Q: The target is a transcriptional regulator from Corynebacterium matruchotii, possibly just one domain of it.

Target sequence: MSTREWFTNLPGSPSIKWAAETSGVDRDTISRQLKHDQLSAEIVIKLCQALGKSPVDGLVKTGHIVPEDFNGAGIIGALQRATNQQIITEAGRRMENGKTI

Starting antibody Fv, numbered sequentially along each chain: VH: QVQLQQPGAELVKPGASVKLSCKASGYTFTKYFMHWVKQRPGRGLEWIGRINPSNDFTAYNEKFKSKATLQVDKPSSTAYMQLSSLTSEDSAVYYCARSDISNPFHLDYWGQGTTLTVSS VL: QAVVTQESALTTSPGETVTLTCRSSTGAVTENQDGNWVQEKPDHLFTGLIGGRFNRTPGVPARFSGSLIGDKAALTITGGQTEDEAIYFCALVLDMVYVFGGGTKLTVL

In silico complex, binder last:
């Protein structure tokens, strides 16, 4: 599944405008990323959280985490560290933005 | 047996605020979005917004963004919607309805609604 | 402002197949707009029939099905029953907002 397909198949048929408002990333940046069949991990995580979807599943489907990361020796540990860093970065960003926990 | 319990009626004066409740039972509260829907006679149904009880994330219909505030109380499995600066246009039946977080737009169970009357 | 349009009323008979339709002012209805169908019976009794990419809610009778027909969402009642007399609302999710149709009053004679 391409990243553009993933985005256009999101439930609720979100626009690029909605994605920009939700992620805090300007509309032109998201448009350029999708033109190149990409979305940054930060954007994917924020869109998934807004939709109640798994950020990990979104990162897999948009190519940030590949199947080989799950099946290789020692890769489970590396995958957990990478995923945790992305989640910790988002949690830190939320705390900086003054959201109540 | 899934239940969404709402008070039957509320009577309030213009300019006031009201906090409508929806008590959930029979399921894991944090696994479902809680949605709020407004019904006026002859005006159909309008979606107000939703809240994810597990993380307090909200989404609002832009029309209601300055009118409604959604909250949850996880220990009591109760969702709340506060409506502010009430006018006669806010007189309606207000429903809570849930959706599975994995299927966020499928409203499967509905409360019986609270009839809100805004009257001097 | 997007508008969702439904037939205002339809009449059917017990055992007949009836199809209710739901049109969007924004264009052809797509699967990711999650065509929802809810039934309203007297005393504000709402039941979610169809949602989540046209899936039947568990416990809803099999005679109810959701689909896309042409550019519209559709609710088909195969072999309608007298208890199916109700108001049926369609909802589409357009740019993350539920937009309800005006409802179709189904009469079963």
């Amino acid at each position: 599944m391409s990243t553009r397909e993933w985005f256009t198949n999101l439930p609720g048929s979100p626009s690029i405008k909605w994605a920009a408002e939700t992620s805090g990333v300007d509309r032109d940046t998201i448009s350029r990323q999708l033109k190149h069949d990409q979305l940054s991990a930060e954007i994917v995580i924020k869109l998934c959280q807004a939709l109640g979807k798994s950020p990990v599943d979104g990162l897999v489907k948009t190519g940030h985490i590949v199947p080989e990361d799950f099946n290789g020796a020692g890769i489970i540990g590396a995958l957990q560290r990478a995923t945790n860093q992305q989640i910790i970065t988002e949690a830190g960003r939320r705390m900086e933005n003054g959201k109540t926990i | 047996q899934v239940q969404l319990q709402q008070p039957g009626a509320e009577l309030v004066k213009p300019g006031a605020s009201v906090k409508l409740s929806c008590k959930a039972s029979g399921y894991t509260f944090t696994k479902y979005f809680m949605h709020w829907v407004k019904q006026r006679p002859g005006r159909g149904l309008e979606w107000i917004g939703r809240i994810n009880p597990s993380n307090d994330f909200t989404a609002y219909n832009e029309k209601f963004k300055s009118k409604a505030t959604l909250q949850v109380d996880k220990p009591s499995s109760t969702a709340y919607m506060q409506l502010s600066s009430l006018t006669s246009e806010d007189s309606a039946v207000y429903y809570c309805a849930r959706s599975d977080i994995s299927n966020p737009f499928h409203l499967d169970y509905w409360g019986q609604g609270t009839t809100l009357t805004v009257s001097s | 402002q997007a508008v969702v349009t439904q037939e205002s009323a339809l009449t059917t008979s017990p055992g007949e197949t009836v199809t209710l339709t739901c049109r969007s002012s924004t264009g052809a209805v797509t699967e990711n707009q999650d065509g929802n169908w809810v039934q309203e019976k007297p005393d504000h009794l709402f039941t979610g029939l169809i949602g989540g990419r046209f899936n039947r809610t568990p416990g809803v009778p099999a005679r109810f099905s959701g689909s896309l027909i042409g550019d519209k969402a559709a609710l088909t009642i195969t072999g309608g029953q007298t208890e199916d007399e109700a108001i049926y609302f369609c909802a589409l999710v357009l740019d993350m907002v539920y937009v309800f149709g005006g409802g179709t009053k189904l009469t079963v004679l």

A: All structures and effects described here are computed predictions, and real binding may differ.

Q: What does VH p.Phe57Tyr do to binding?

A: It is predicted to enhance binding, and this candidate becomes the template. The starting design has no reliable placement on the target, whereas Tyr57, in CDR-H2, rests against helical target Ala50. The swap adds only a hydroxyl, and the contacts don't reveal why that helps.

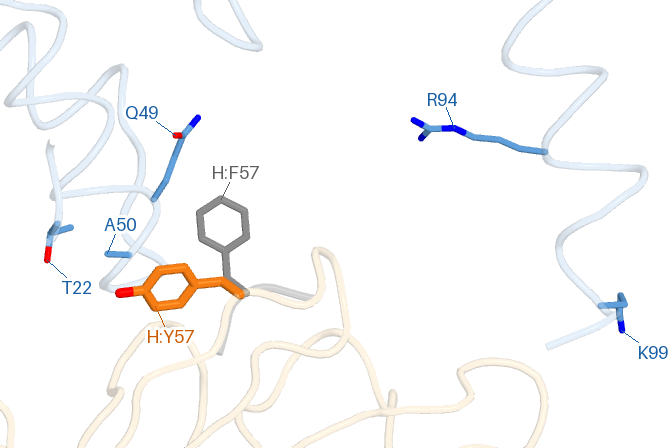
VH p.Phe57Tyr near target Gln49 and Ala50, with the old side chain gray, the new one orange and target residues blue. The close-ups each come from a single predicted structure, whose polar contacts are dashed; some don't hold up in repeat predictions, and the text doesn't count them.

Q: Would I regret ordering VH p.Phe33Thr/p.Tyr57Phe with VL p.Gln33Asn/p.Val93Gln?

A: Probably; predicted binding is far worse, so the template stays. In the template, VH Phe33 lies against target Leu51 and VL Val93 against target Gly12. Making both polar while undoing Tyr57 leaves no dependable pose, though no single swap can be blamed.

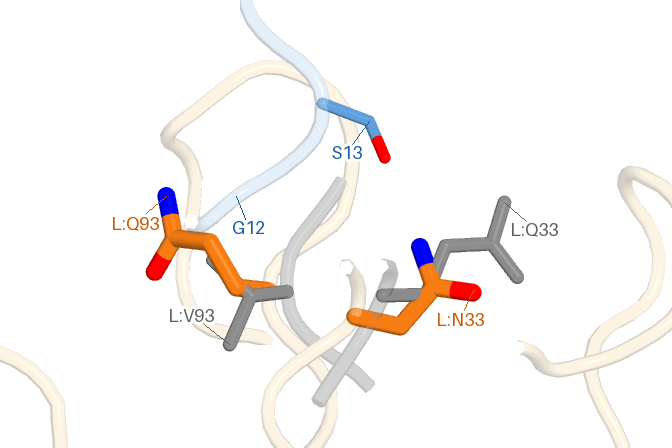
VL p.Val93Gln/p.Gln33Asn beside target Gly12 and Ser13.

Q: What is the expected outcome of VH p.Tyr32His/p.Tyr57Gln?

A: Likely comparable to the template, which is retained. VH position 32 makes no lasting contact either way, and Gln57 only grazes target Gln49 and Ala50. VH Phe33 gains contact with target Gly52, while VL Asp34 loses its hydrogen bond to target Gly12. A ring at 57 seems dispensable here.

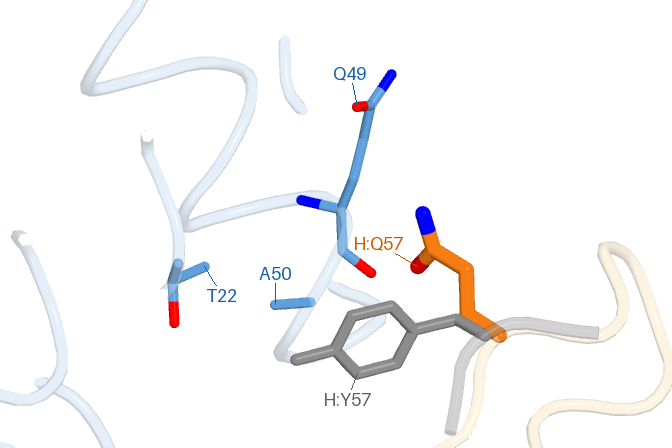
VH p.Tyr57Gln near target Thr22, Gln49 and Ala50.

Q: Is VH p.Ile101Glu a stronger binder than the template?

A: Yes, it is modelled as stronger and takes over. Ile101, in CDR-H3, sits against target Gly52; Glu101 has no stable contact, and VH Phe33 meets Gly52 instead. A polar residue may suit this edge of the interface, but the contacts don't clearly explain the gain.

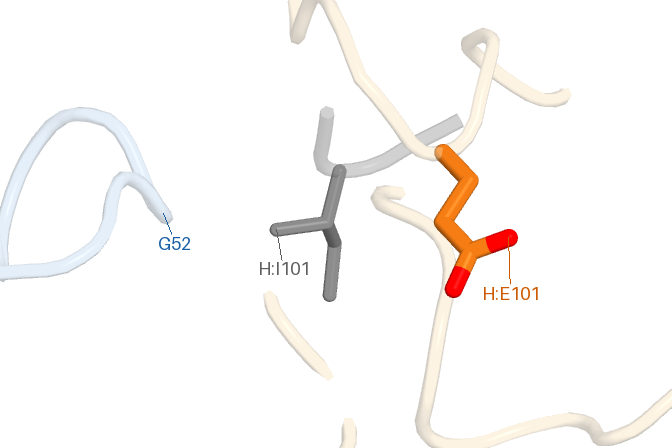
VH p.Ile101Glu beside target Gly52.

Q: How does VH p.Phe105Ala with VL p.Asn32Phe affect binding?

A: It severely impairs predicted binding and is dropped. VH Phe105 bridges target Pro11, Gly12 and Leu51, while VL Asn32 hydrogen-bonds to the backbone of target Thr8, Gly12 and Ser13. The candidate has no trustworthy pose. Losing either the broad hydrophobic ring or the polar amide could account for that.

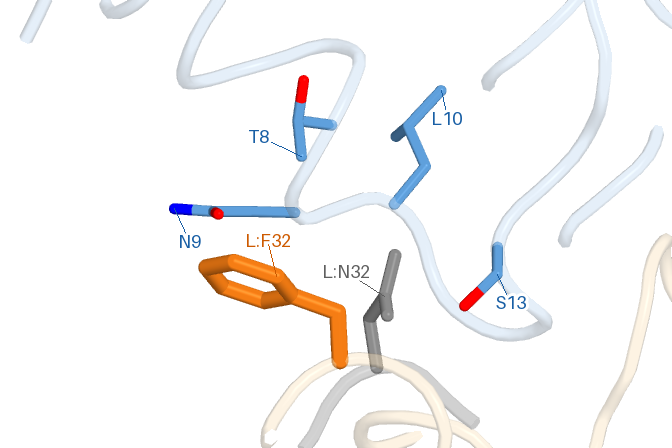
VL p.Asn32Phe near target Thr8, Asn9, Leu10 and Ser13.

Q: Would I regret VH p.Glu101Ser with VL p.Asp34Glu?

A: No, predicted binding improves, and both swaps enter the template. VH Ser101 brushes target Leu51 and Gly52, where glutamate makes no lasting contact. VL Glu34 keeps aspartate's contact with target Pro11 but loses the hydrogen bond to Gly12. These shifts don't obviously explain the improvement.

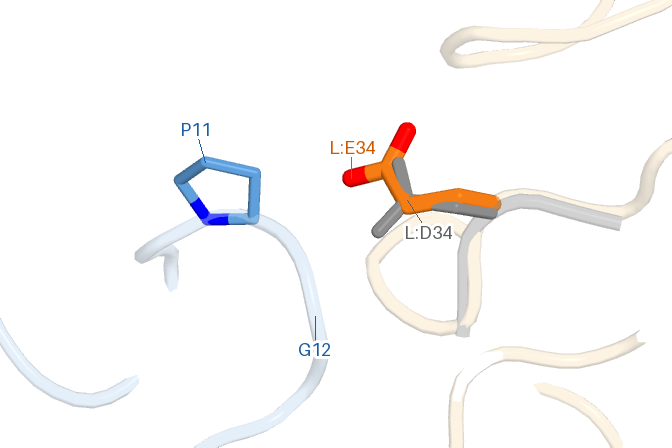
VL p.Asp34Glu near target Pro11 and Gly12, with the old binder laid onto the new pose.

Q: What should I expect from VH p.Asn52Leu with VL p.Met96Val?

A: Likely an improvement, so this becomes the template. VH Leu52 adds a light touch on target Gln49. VL Val96, in CDR-L3, gives up methionine's reach to target Leu51 but still nestles against Gly12, Pro14 and Trp18. New hydrogen bonds join VH Asn55 to the target Gln49 backbone and VL Glu34 to that of Gly12, suggesting a better overall fit.

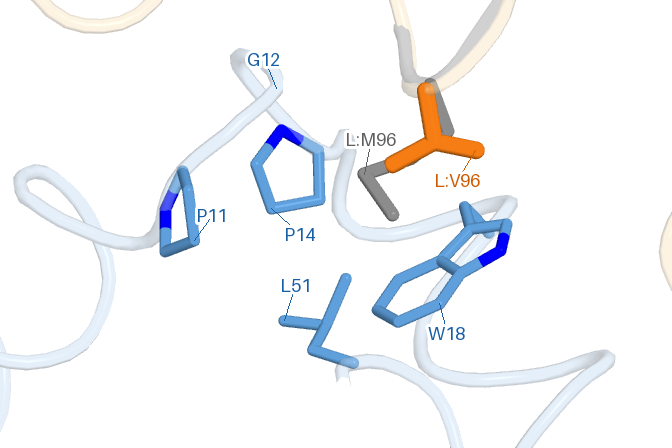
VL p.Met96Val among target Pro11, Gly12, Pro14, Trp18 and Leu51.

Q: Does VH p.Ser102Glu with VL p.Asn32Lys/p.Gln33Asn/p.Leu94Tyr bind more strongly?

A: Yes, by prediction, and all four swaps are carried forward. VH Glu102 newly skims target Lys53, perhaps adding charge attraction. VL Lys32 keeps hydrogen bonds to target Thr8 and Ser13 but loses those to Leu10 and Gly12, while VL Asn33 and Tyr94 remain peripheral. VL Val93 and Asp95 also lose backbone bonds to target Ser13, so the contacts leave the gain largely unexplained.

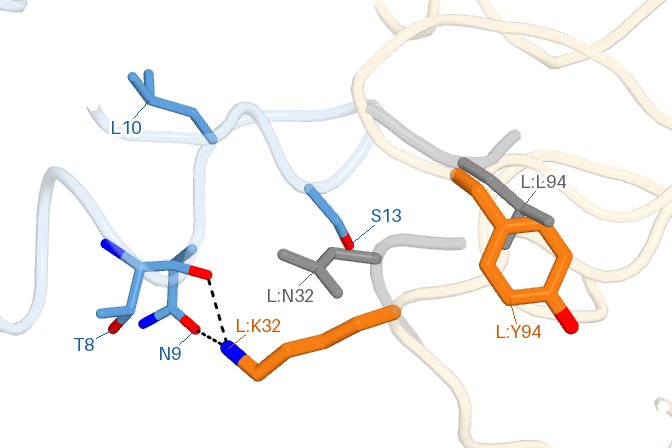
VL p.Asn32Lys/p.Leu94Tyr near target Thr8, Asn9, Leu10 and Ser13.

Q: What does VL p.Asp95Trp do to binding?

A: It greatly weakens modelled binding and is discarded. Asp95, in CDR-L3, hydrogen-bonds to both the backbone and side chain of target Ser15. Tryptophan lacks the carboxylate's acceptor oxygens and may also crowd this target loop; no convincing pose remains.

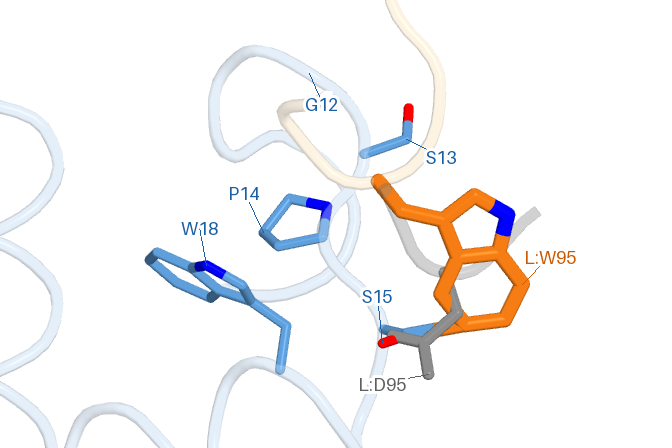
VL p.Asp95Trp beside target Gly12 through Ser15 and Trp18.

Q: Would I regret VH p.Tyr57Ile with VL p.Val93Ile?

A: Probably; predicted binding gets worse, and the template stands. VH Ile57 presses against target Gln49 as well as Ala50, and VL Ile93 meets target Gly12 just as valine does. VH Phe33 also gains target Gly52, so lost contacts don't explain the decline.

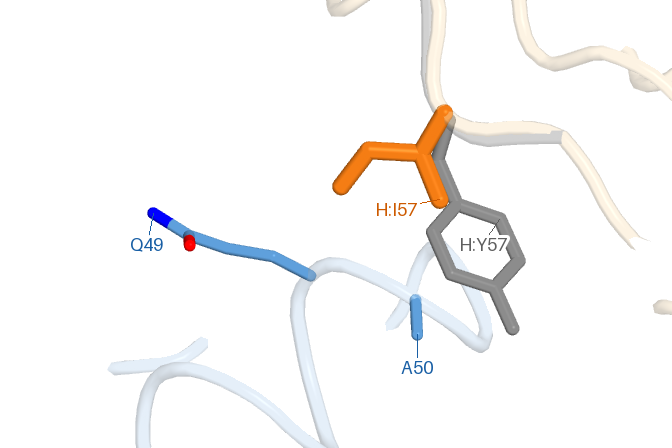
VH p.Tyr57Ile by target Gln49 and Ala50, with the old binder overlaid on the new pose.

Q: What is the outlook for VH p.Pro104Glu with VL p.Glu34Asp?

A: Likely far below the template, so neither is kept. VH Pro104 sits against target Pro11, which glutamate only grazes, and neighboring VH Phe105 loses target Leu51. The shorter VL Asp34 loses the hydrogen bond to target Gly12. Both the hydrophobic and polar grip appear to loosen.

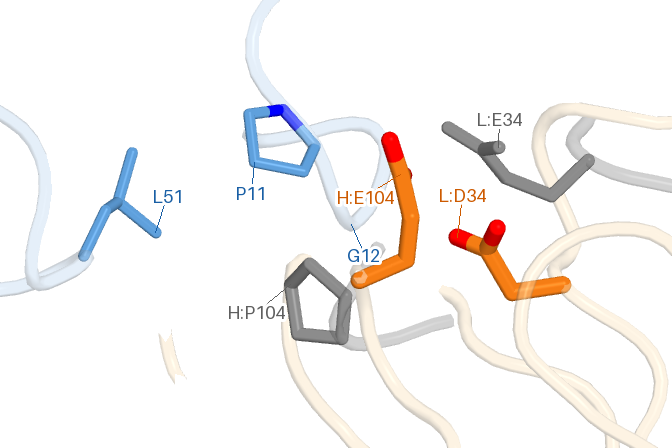
VH p.Pro104Glu and VL p.Glu34Asp near target Pro11, Gly12 and Leu51.

Q: Is VH p.Ser101Gly with VL p.Glu34Asp a stronger binder?

A: No, it is expected to be weaker and is set aside. VH Gly101 skims target Gly52 as serine does, and here VL Asp34 keeps the bond to target Gly12. With contacts unchanged, the cause is unclear, though glycine may make CDR-H3 too flexible.

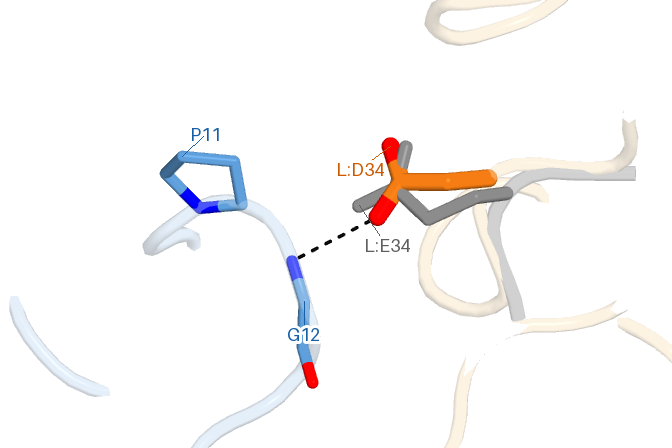
VL p.Glu34Asp beside target Pro11 and Gly12.

Q: How does VH p.Pro104Trp affect binding?

A: It sharply impairs predicted binding, so proline stays. Tryptophan still contacts target Pro11, and VH Ser101 moves closer to target Gly52, but VH Phe105 loses target Leu51, as it does with Glu104. Proline's rigid ring probably shapes CDR-H3 to position Phe105.

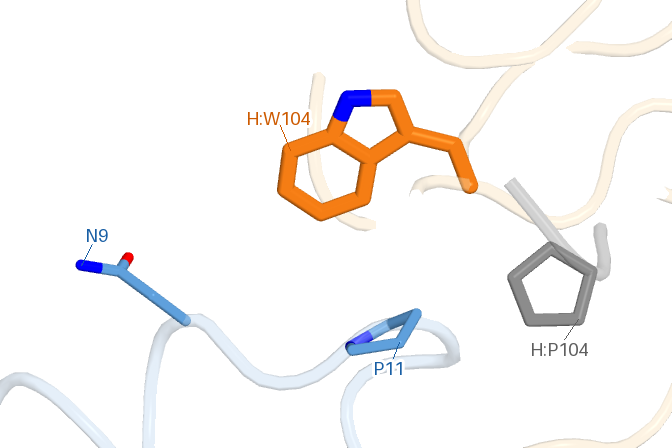
VH p.Pro104Trp near target Asn9 and Pro11, with the old binder superposed on the new pose.

Q: Would I regret VH p.Tyr57Ile with VL p.Lys32Arg/p.Arg53Lys/p.Val96Gln?

A: Probably; modelled binding falls steeply, and the template holds. VL Arg53, in CDR-L2, hydrogen-bonds to the backbone of target Asn9 and Leu10, while lysine, lacking the forked guanidinium, makes no stable contact. VL Gln96 adds bonds to the target backbone but loses Pro14, and VH Phe105 again loses target Leu51. Extra contacts from VH Ile57 and VL Arg32 apparently don't compensate, though the swaps can't be judged separately.

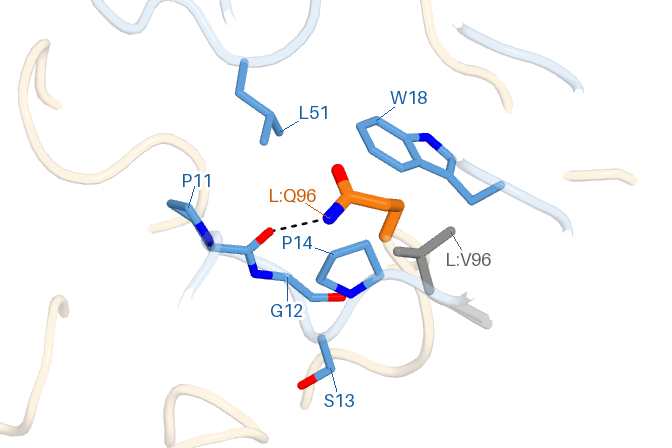
VL p.Val96Gln among target Pro11 through Pro14, Trp18 and Leu51.

Q: What is the expected outcome of VL p.Asp95Ala?

A: Likely much worse than the template, which remains. Alanine keeps the backbone bond to target Gly12 and adds one to Ser13, but loses all contact with Ser15. Since small and bulky replacements both fare badly, the carboxylate's hydrogen bonding seems to be what matters.

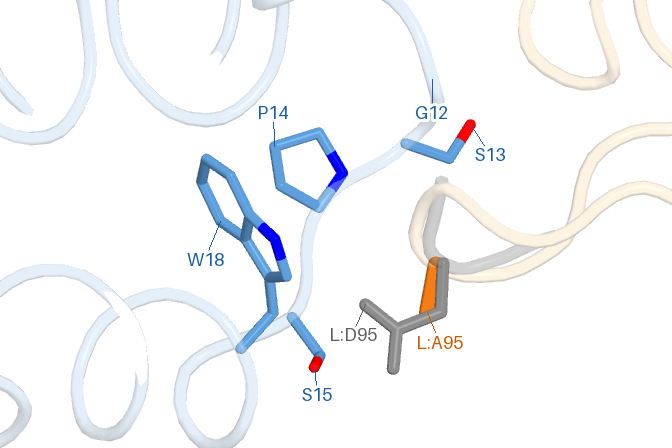
VL p.Asp95Ala beside target Gly12 through Ser15 and Trp18.

Q: Does VH p.Phe33Glu with VL p.Glu34Gln bind more strongly?

A: No, it is predicted to be far weaker and is not adopted. VH Phe33, in CDR-H1, covers target Leu51, a greasy side chain that charged glutamate merely brushes. VL Gln34 loses the hydrogen bond to target Gly12. Either change could outweigh the new bond from VH Arg50 to the target Ala50 backbone.

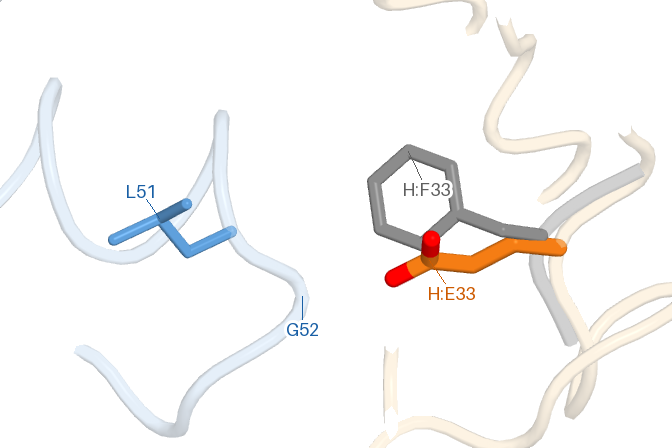
VH p.Phe33Glu by target Leu51 and Gly52, with the old binder laid over the new pose.

Q: Which design comes out best overall?

A: The template carrying VH p.Asn52Leu/p.Phe57Tyr/p.Ile101Ser/p.Ser102Glu and VL p.Asn32Lys/p.Gln33Asn/p.Asp34Glu/p.Leu94Tyr/p.Met96Val. It is predicted to bind far better than the start, with a confidently modelled interface.

Final sequence: VH: QVQLQQPGAELVKPGASVKLSCKASGYTFTKYFMHWVKQRPGRGLEWIGRILPSNDYTAYNEKFKSKATLQVDKPSSTAYMQLSSLTSEDSAVYYCARSDSENPFHLDYWGQGTTLTVSS VL: QAVVTQESALTTSPGETVTLTCRSSTGAVTEKNEGNWVQEKPDHLFTGLIGGRFNRTPGVPARFSGSLIGDKAALTITGGQTEDEAIYFCALVYDVVYVFGGGTKLTVL

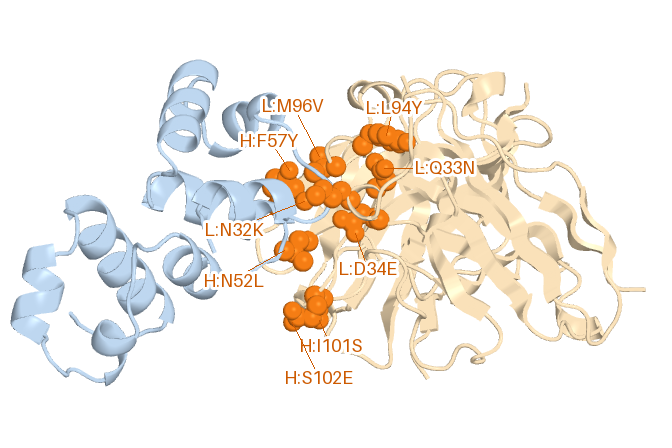
The final complex, with the target pale blue, the binder pale orange and side chains that differ from the start as orange spheres.

Q: What does this target want from a binder?

A: The predictions favor polar partners along the target's Thr8 to Ser15 stretch, much of which offers backbone for hydrogen bonding. These are VL Asp95 for Ser15, VL Arg53 for Asn9 and Leu10, VL Glu34 for Gly12, and lysine or asparagine at VL 32 for Thr8. Compact hydrophobic VL Val93 and Val96 fit against target Gly12, with Val96 also reaching Pro14 and Trp18.

They also favor aromatic VH Phe33 and Phe105 over target Leu51, with rigid VH Pro104 against target Pro11. VH Tyr57 and Asn55 hold the target's Ala50 and Gln49, while polar residues do well at VH 101 and 102.

The clearest things to avoid are replacing VL Asp95 or VH Pro104, since single swaps at each cause large predicted losses. Removing either phenylalanine also looks risky, although that evidence comes only from combined swaps. Extra contacts alone are no guarantee of better predicted binding.